# Shaping a Minibinder Against a Tsi6 Domain

The target is a Tsi6 domain-containing protein from Gammaproteobacteria.

Target sequence: MTATDRLSLLQYEHLGLDDVAAAEFKVALGELRKLALGDRYEHHAALHLGDIAEAENRQQLDQTKNWGIGFLQGLTCAQTLTEEQVRALRGVFQAAAKRSLARMPG

Starting binder: LEEALKKLEEAFEEKLQALIEEINDSDDGLSDDEIQEKIDNLLGWFYAGRFAIWLAFQEKEEEED

Every structure and outcome here comes from computed predictions, not from measurement.

## The helix faces and their flanks

Take the starting binder as our template, kept until a round improves on it. Its K7 touches target C77, N41 touches target N66, L55 rests on target R40, Y41, H44 and F71, and A56 grazes the surface. Can you tell me whether K7H/N41W/L55E/A56K damages the interface? Yes, predicted binding suffers badly, and no reliable complex emerges. New charges near the target's aromatic rings may be responsible, though no mutation is tested alone.

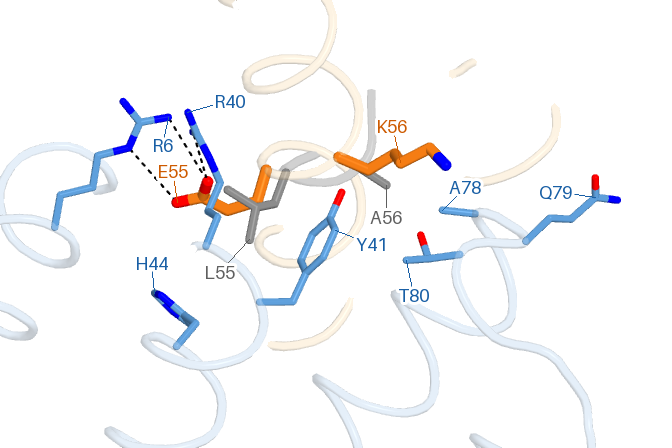
L55E and A56K near target R40, Y41, H44 and A78, with old side chains gray, new ones orange and target residues blue. Dashes in these pictures mark polar contacts in a single prediction; the text counts only contacts that most of the models share.

Binder L8 lies on target Q73 and C77, E37 meets target Q59, and G49 shares a backbone hydrogen bond with target G70. Is it true that L8K/E37L/G49S/A56L leaves binding unaffected? No, predicted binding drops sharply. There is no trustworthy pose to inspect, but charge at 8 or crowding at 56 is plausible.

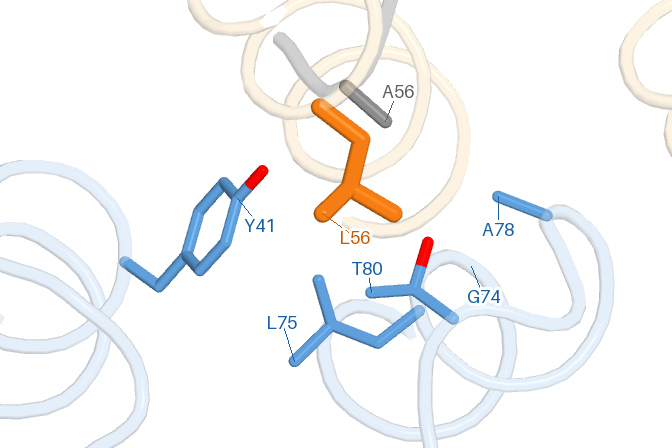
A56L beside target Y41, L75, A78 and T80.

Is binding lower or higher after L55F/E62P, which alters the leucine on the aromatic patch and a glutamate salt-bridged to target R40? Neither; the prediction is essentially the same. F55 loses target F71 but keeps its other neighbors and adds a backbone hydrogen bond with target R40. P62 makes no lasting contact, so the salt bridge looks dispensable.

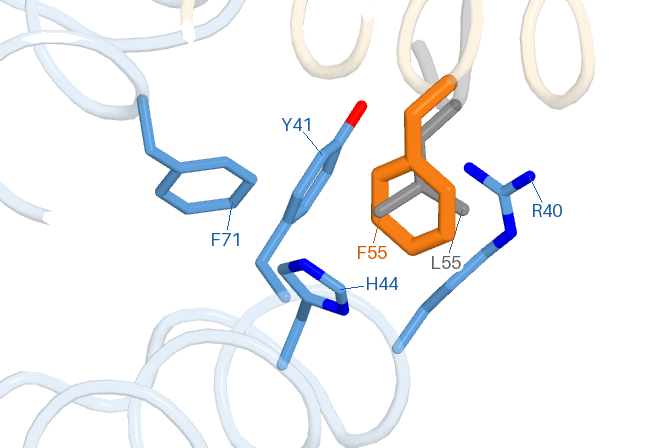
L55F among target R40, Y41, H44 and F71.

Binder A48 sits on target W67, G70 and F71, while A56 only brushes target Y41, A78 and T80. Does A48N/A56V damage the interface? No, binding likely holds. V56 now packs against all three neighbors, but N48 loses target G70 and W45 loses target N66. A gain and a loss may be cancelling.

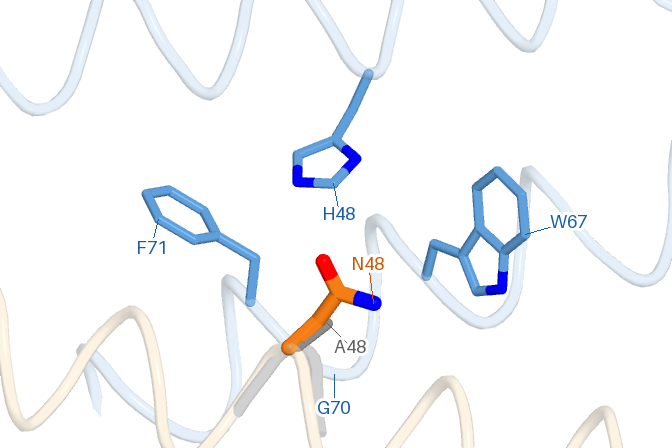
A48N near target H48, W67, G70 and F71.

Binder A52 nestles against target F71, G74 and L75, and E59 hydrogen-bonds to target Y41. Would N41T/G49S/A52V/E59L, which also alters the partners of target N66 and G70, leave binding unaffected? Yes, essentially, in the prediction. T41 and V52 keep their neighbors, S49 bonds to the target backbone at G70 and G74, and L59 leans on target R40 and Y41, though binder L8 loses its contacts. Modest enlargements seem tolerable here.

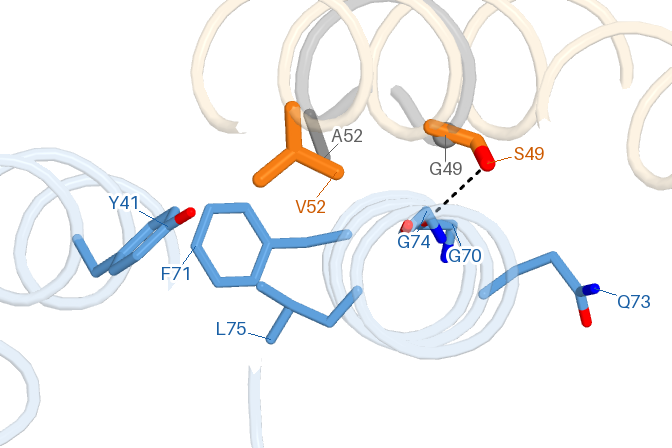
A52V and G49S facing target G70, F71, G74 and L75.

Binder Q58 skims target R40, which L55 also touches. Is binding lower or higher after L55F/Q58R? Neither, by the computation. F55 again trades target F71 for a backbone hydrogen bond with target R40. R58 puts a positive charge near that arginine, perhaps harmlessly because long side chains can turn toward water.

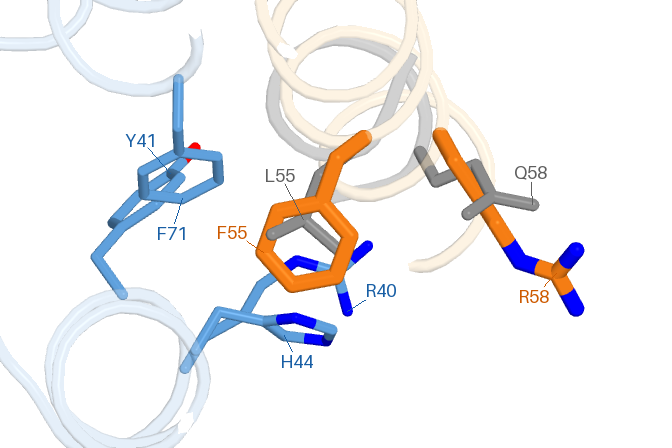
L55F and Q58R near target R40, Y41 and H44.

With binder N41 on target N66 and K60 hardly reaching target A78, can you say whether N41T/K60R harms the interface? No harm is predicted; binding stays level. T41 keeps its partner, and R60 hydrogen-bonds to the backbone of target A78. That bond apparently adds little, possibly because water competes for it.

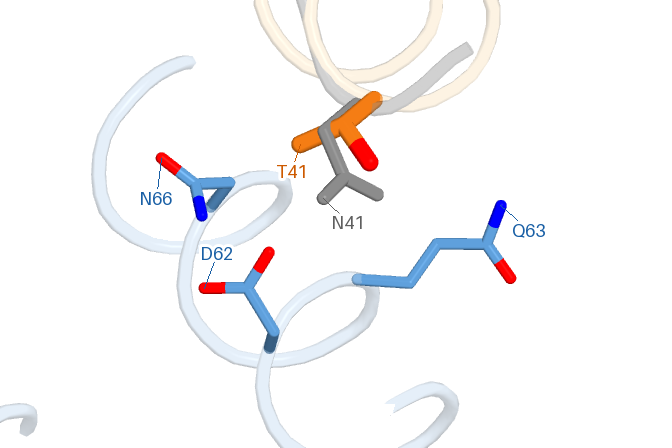
N41T beside target D62, Q63 and N66.

## Around target G70 and G74

Binder E37 touches target Q59 near the like-charged target D62, and A52 faces target F71, G74 and L75. Is it true that E37Q/A52M makes no difference? No, binding is expected to drop. Q37 hydrogen-bonds to target Q59 and M52 reaches target Y41, yet binder A4, W45 and F51 each lose a contact. The long methionine may wedge the surfaces apart.

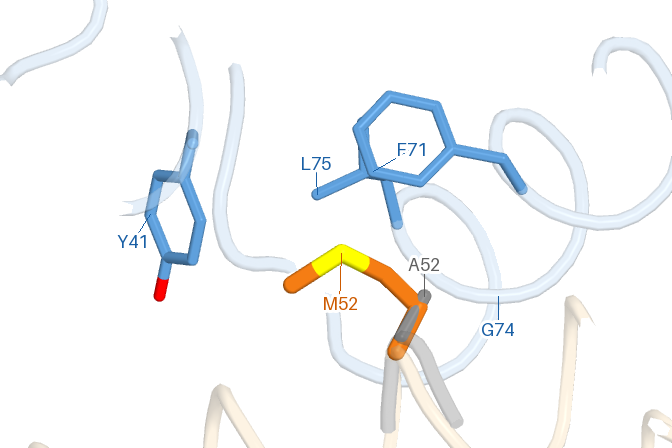
A52M against target Y41, F71, G74 and L75.

Is binding lower or higher after A52L/Q58I, changing the same alanine and the glutamine that skims target R40? Lower, in the prediction. L52 also reaches target Y41, I58 makes no steady contact, and binder A4, W45 and A48 each lose a neighbor. The repeated pattern suggests that position 52 has little spare room.

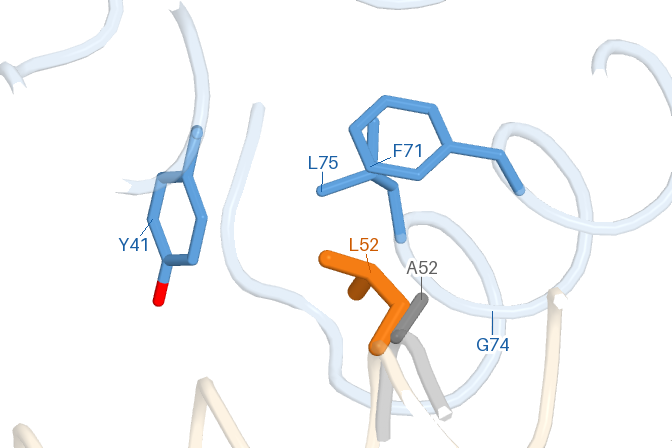
A52L against target Y41, F71, G74 and L75.

Return to binder E37, on target Q59, and G49, backbone to backbone with target G70. Does E37H/G49T damage the interface? Yes, binding likely suffers. H37 bonds to target D62, and T49 contacts target G70, Q73 and G74, but binder A4 and L8 lose contacts. A branched side chain may fit poorly against glycines, although the tolerated serine variant loses the same contacts, so these cannot fully explain the drop.

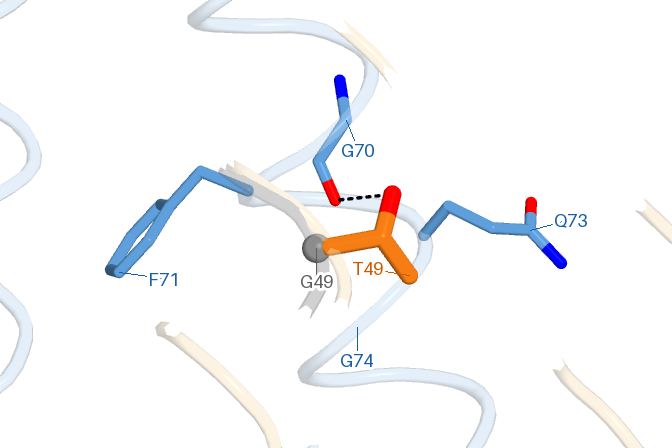
G49T facing target G70, Q73 and G74.

## From target Q73 to T80

Binder L1, A11 and D40 have no steady target contact, and K60 only grazes target A78. Would L1M/A11I/D40E/K60R leave binding unaffected? No, predicted binding rises greatly, and all four mutations enter the template. I11 now packs on target Q73 and R60 bonds to the backbone of target A78, while M1 and E40 stay out of contact. Since K60R earlier came with no gain, the extra packing at 11 is the likeliest explanation, though it is never isolated.

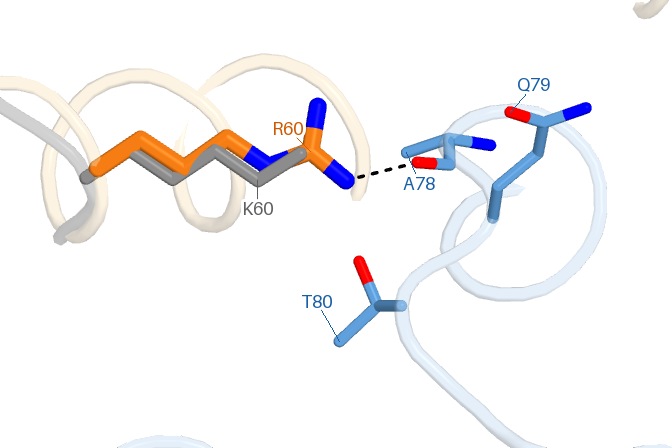
K60R beside target A78, Q79 and T80.

In this template, K7 touches target C77, A52 covers target G74, and F57 rests on target A78, which A56 brushes. Is binding lower or higher after K7E/A52L/A56I/F57Y? Much lower, as modelled. E7 and L52 keep their partners and I56 packs on target Y41, L75 and A78, but Y57 nearly lets go. Binder A4, W45 and A48 lose the same contacts as in the earlier A52L round, again suggesting crowding.

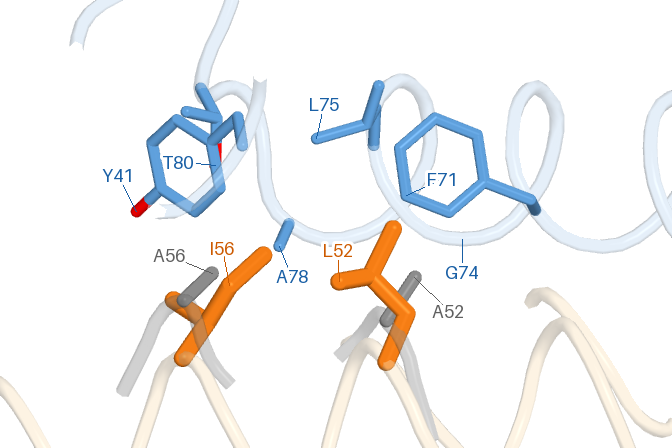
A52L and A56I near target Y41, F71, L75 and A78.

Can you tell whether L8Q/E37A hurts, given that L8 lies on target Q73 and C77 and E37 on target Q59? Binding likely suffers. Q8 keeps only target C77, A37 scarcely reaches its partner, and binder A48 slips off target G70. Lost packing probably outweighs any relief from charge repulsion.

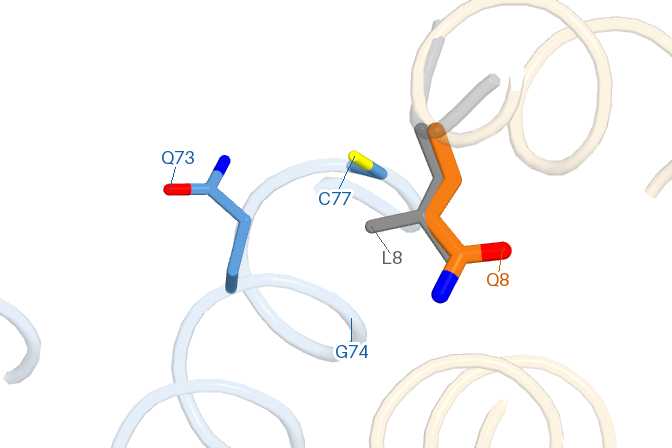
L8Q near target Q73, G74 and C77.

## The aromatic patch and its borders

Binder F51 packs on target H44 and F71, and E59 hydrogen-bonds to target Y41. Is it true that F51Y/E59K leaves binding unaffected? Yes, the prediction hardly moves. Y51 retains only target H44, and K59 touches target Y41 without the bond. Tolerance of a charge reversal suggests that the charge at 59 matters little.

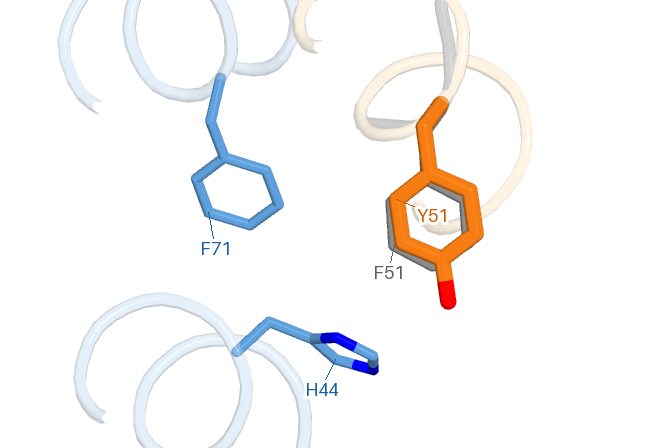
F51Y beside target H44 and F71.

Binder E37 meets target Q59, G44 skims target W67, G49 hugs target G70, and L55 covers the aromatic patch. Is binding lower or higher after E37L/G44V/G49Y/L55D? Far lower, by prediction, with no dependable complex. A ring at 49 probably cannot fit, and aspartate at 55 would bury a charge, but the effects cannot be separated.

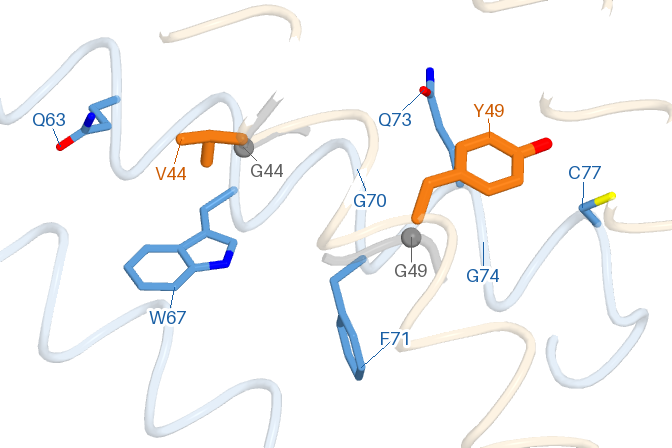
G49Y and G44V near target W67, G70, Q73 and G74.

Binder A4 touches target C77 and A78, and A48 sits on target W67, G70 and F71. Does A4S/A48K damage the interface? No, binding likely holds. S4 hydrogen-bonds to the backbone of target C77, K48 exchanges target G70 for target H48, and N41 gains a backbone hydrogen bond with target N66. Flexible lysine may lay its stem along the rings and keep its charge exposed.

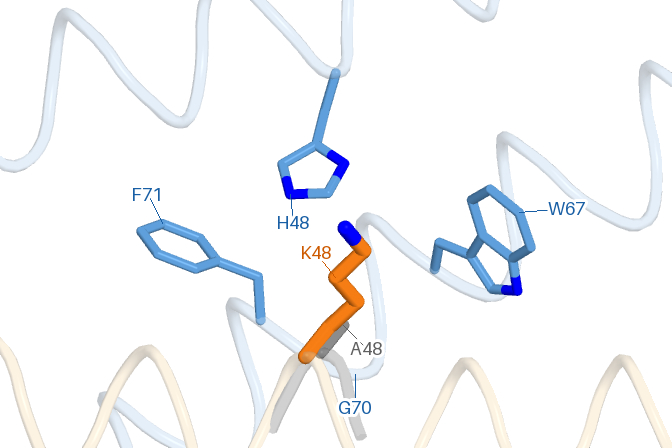
A48K among target H48, W67, G70 and F71.

Would E59L/R60K, replacing the residues hydrogen-bonded to target Y41 and A78, leave binding unaffected? Yes, computed binding is about the same. Both bonds vanish, while L59 packs on target R40 and Y41 and binder A56 settles on target T80. Neither bond seems essential, which supports our reading of I11.

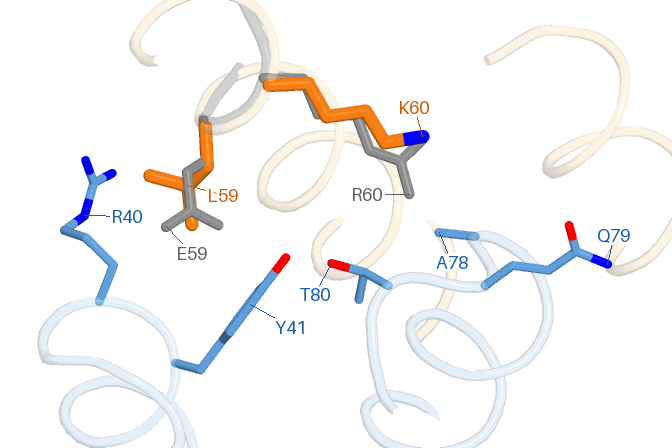
E59L and R60K near target R40, Y41 and A78.

Binder A4 still touches target C77 and A78, and A56 still brushes target Y41, A78 and T80. Is binding lower or higher after A4S/A56V? Higher, in the prediction, and both mutations join the template. S4 bonds to the backbone of target C77, and V56 packs on its three neighbors, plausibly filling a small gap. Each appeared earlier in a neutral round, where a mutation at 48 may have masked a benefit; neither can take sole credit.

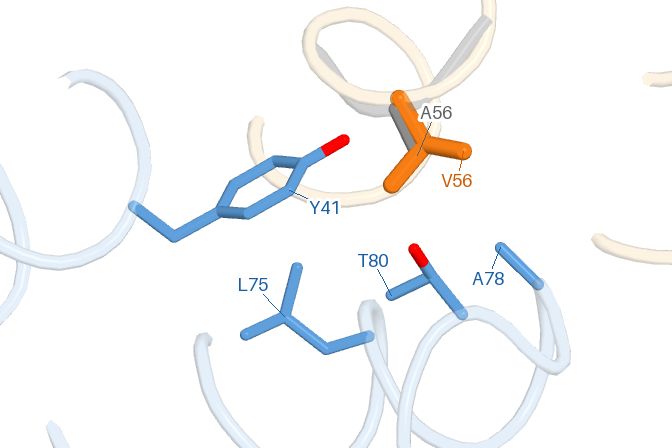
A56V among target Y41, L75, A78 and T80.

Binder S4 and K7 contact target C77, while A48 and A52 flank target F71. Can you tell me whether S4Y/K7L/A48F/A52T damages the interface? Yes, predicted binding suffers severely. Y4 loses the hydrogen bond, L7 nearly leaves its partner, and F48 lies on target H48 and W67. T52 keeps its neighbors, but binder positions 48, 51 and 55 all lose target F71, suggesting that added bulk displaces the helix.

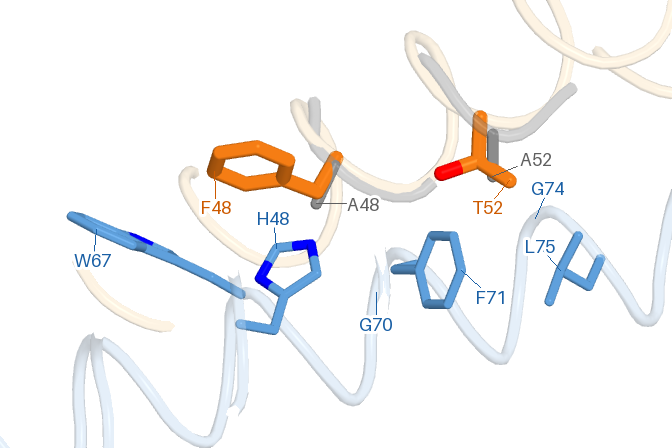
A48F and A52T near target W67, G70, F71 and G74.

## The whole interface

The best design carries L1M/A4S/A11I/D40E/A56V/K60R and is predicted to bind far better than the starting binder, with a confidently modelled interface.

Final binder: MEESLKKLEEIFEEKLQALIEEINDSDDGLSDDEIQEKIENLLGWFYAGRFAIWLVFQEREEEED

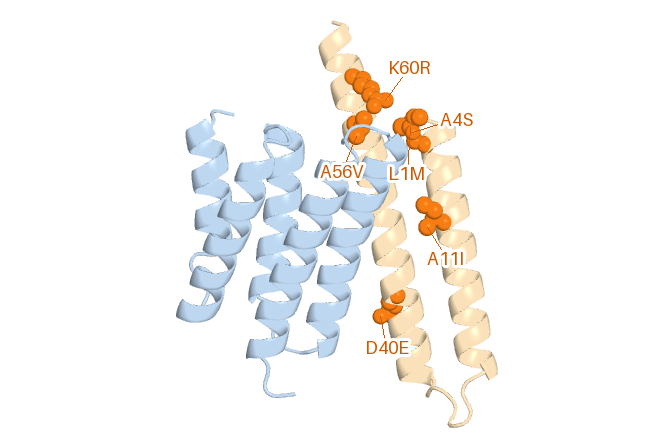
The final complex, with the target pale blue, the binder pale orange and side chains that differ from the start as orange spheres.

So what does this target want? The predictions favor a helix lying close over target G70 and G74, with small residues at binder positions 48, 49 and 52. Around them, binder W45, F51, I53 and L55 supply hydrophobic packing, and valine suits position 56. On the binder's other helix, they favor hydrophobic L8 and I11 by target Q73, with serine at 4 reaching the backbone of target C77.

Binder positions 41, 58, 59, 60 and 62 appear forgiving, and 48 accepts asparagine or lysine. Because mutations always come in groups, the warnings are inferences: avoid leucine or methionine at 52, anything beyond serine at 49, an aromatic ring at 48, acids at 55 and polar residues at 8. Above all, the predictions favor added packing at the edges that leaves the close-fitting center undisturbed.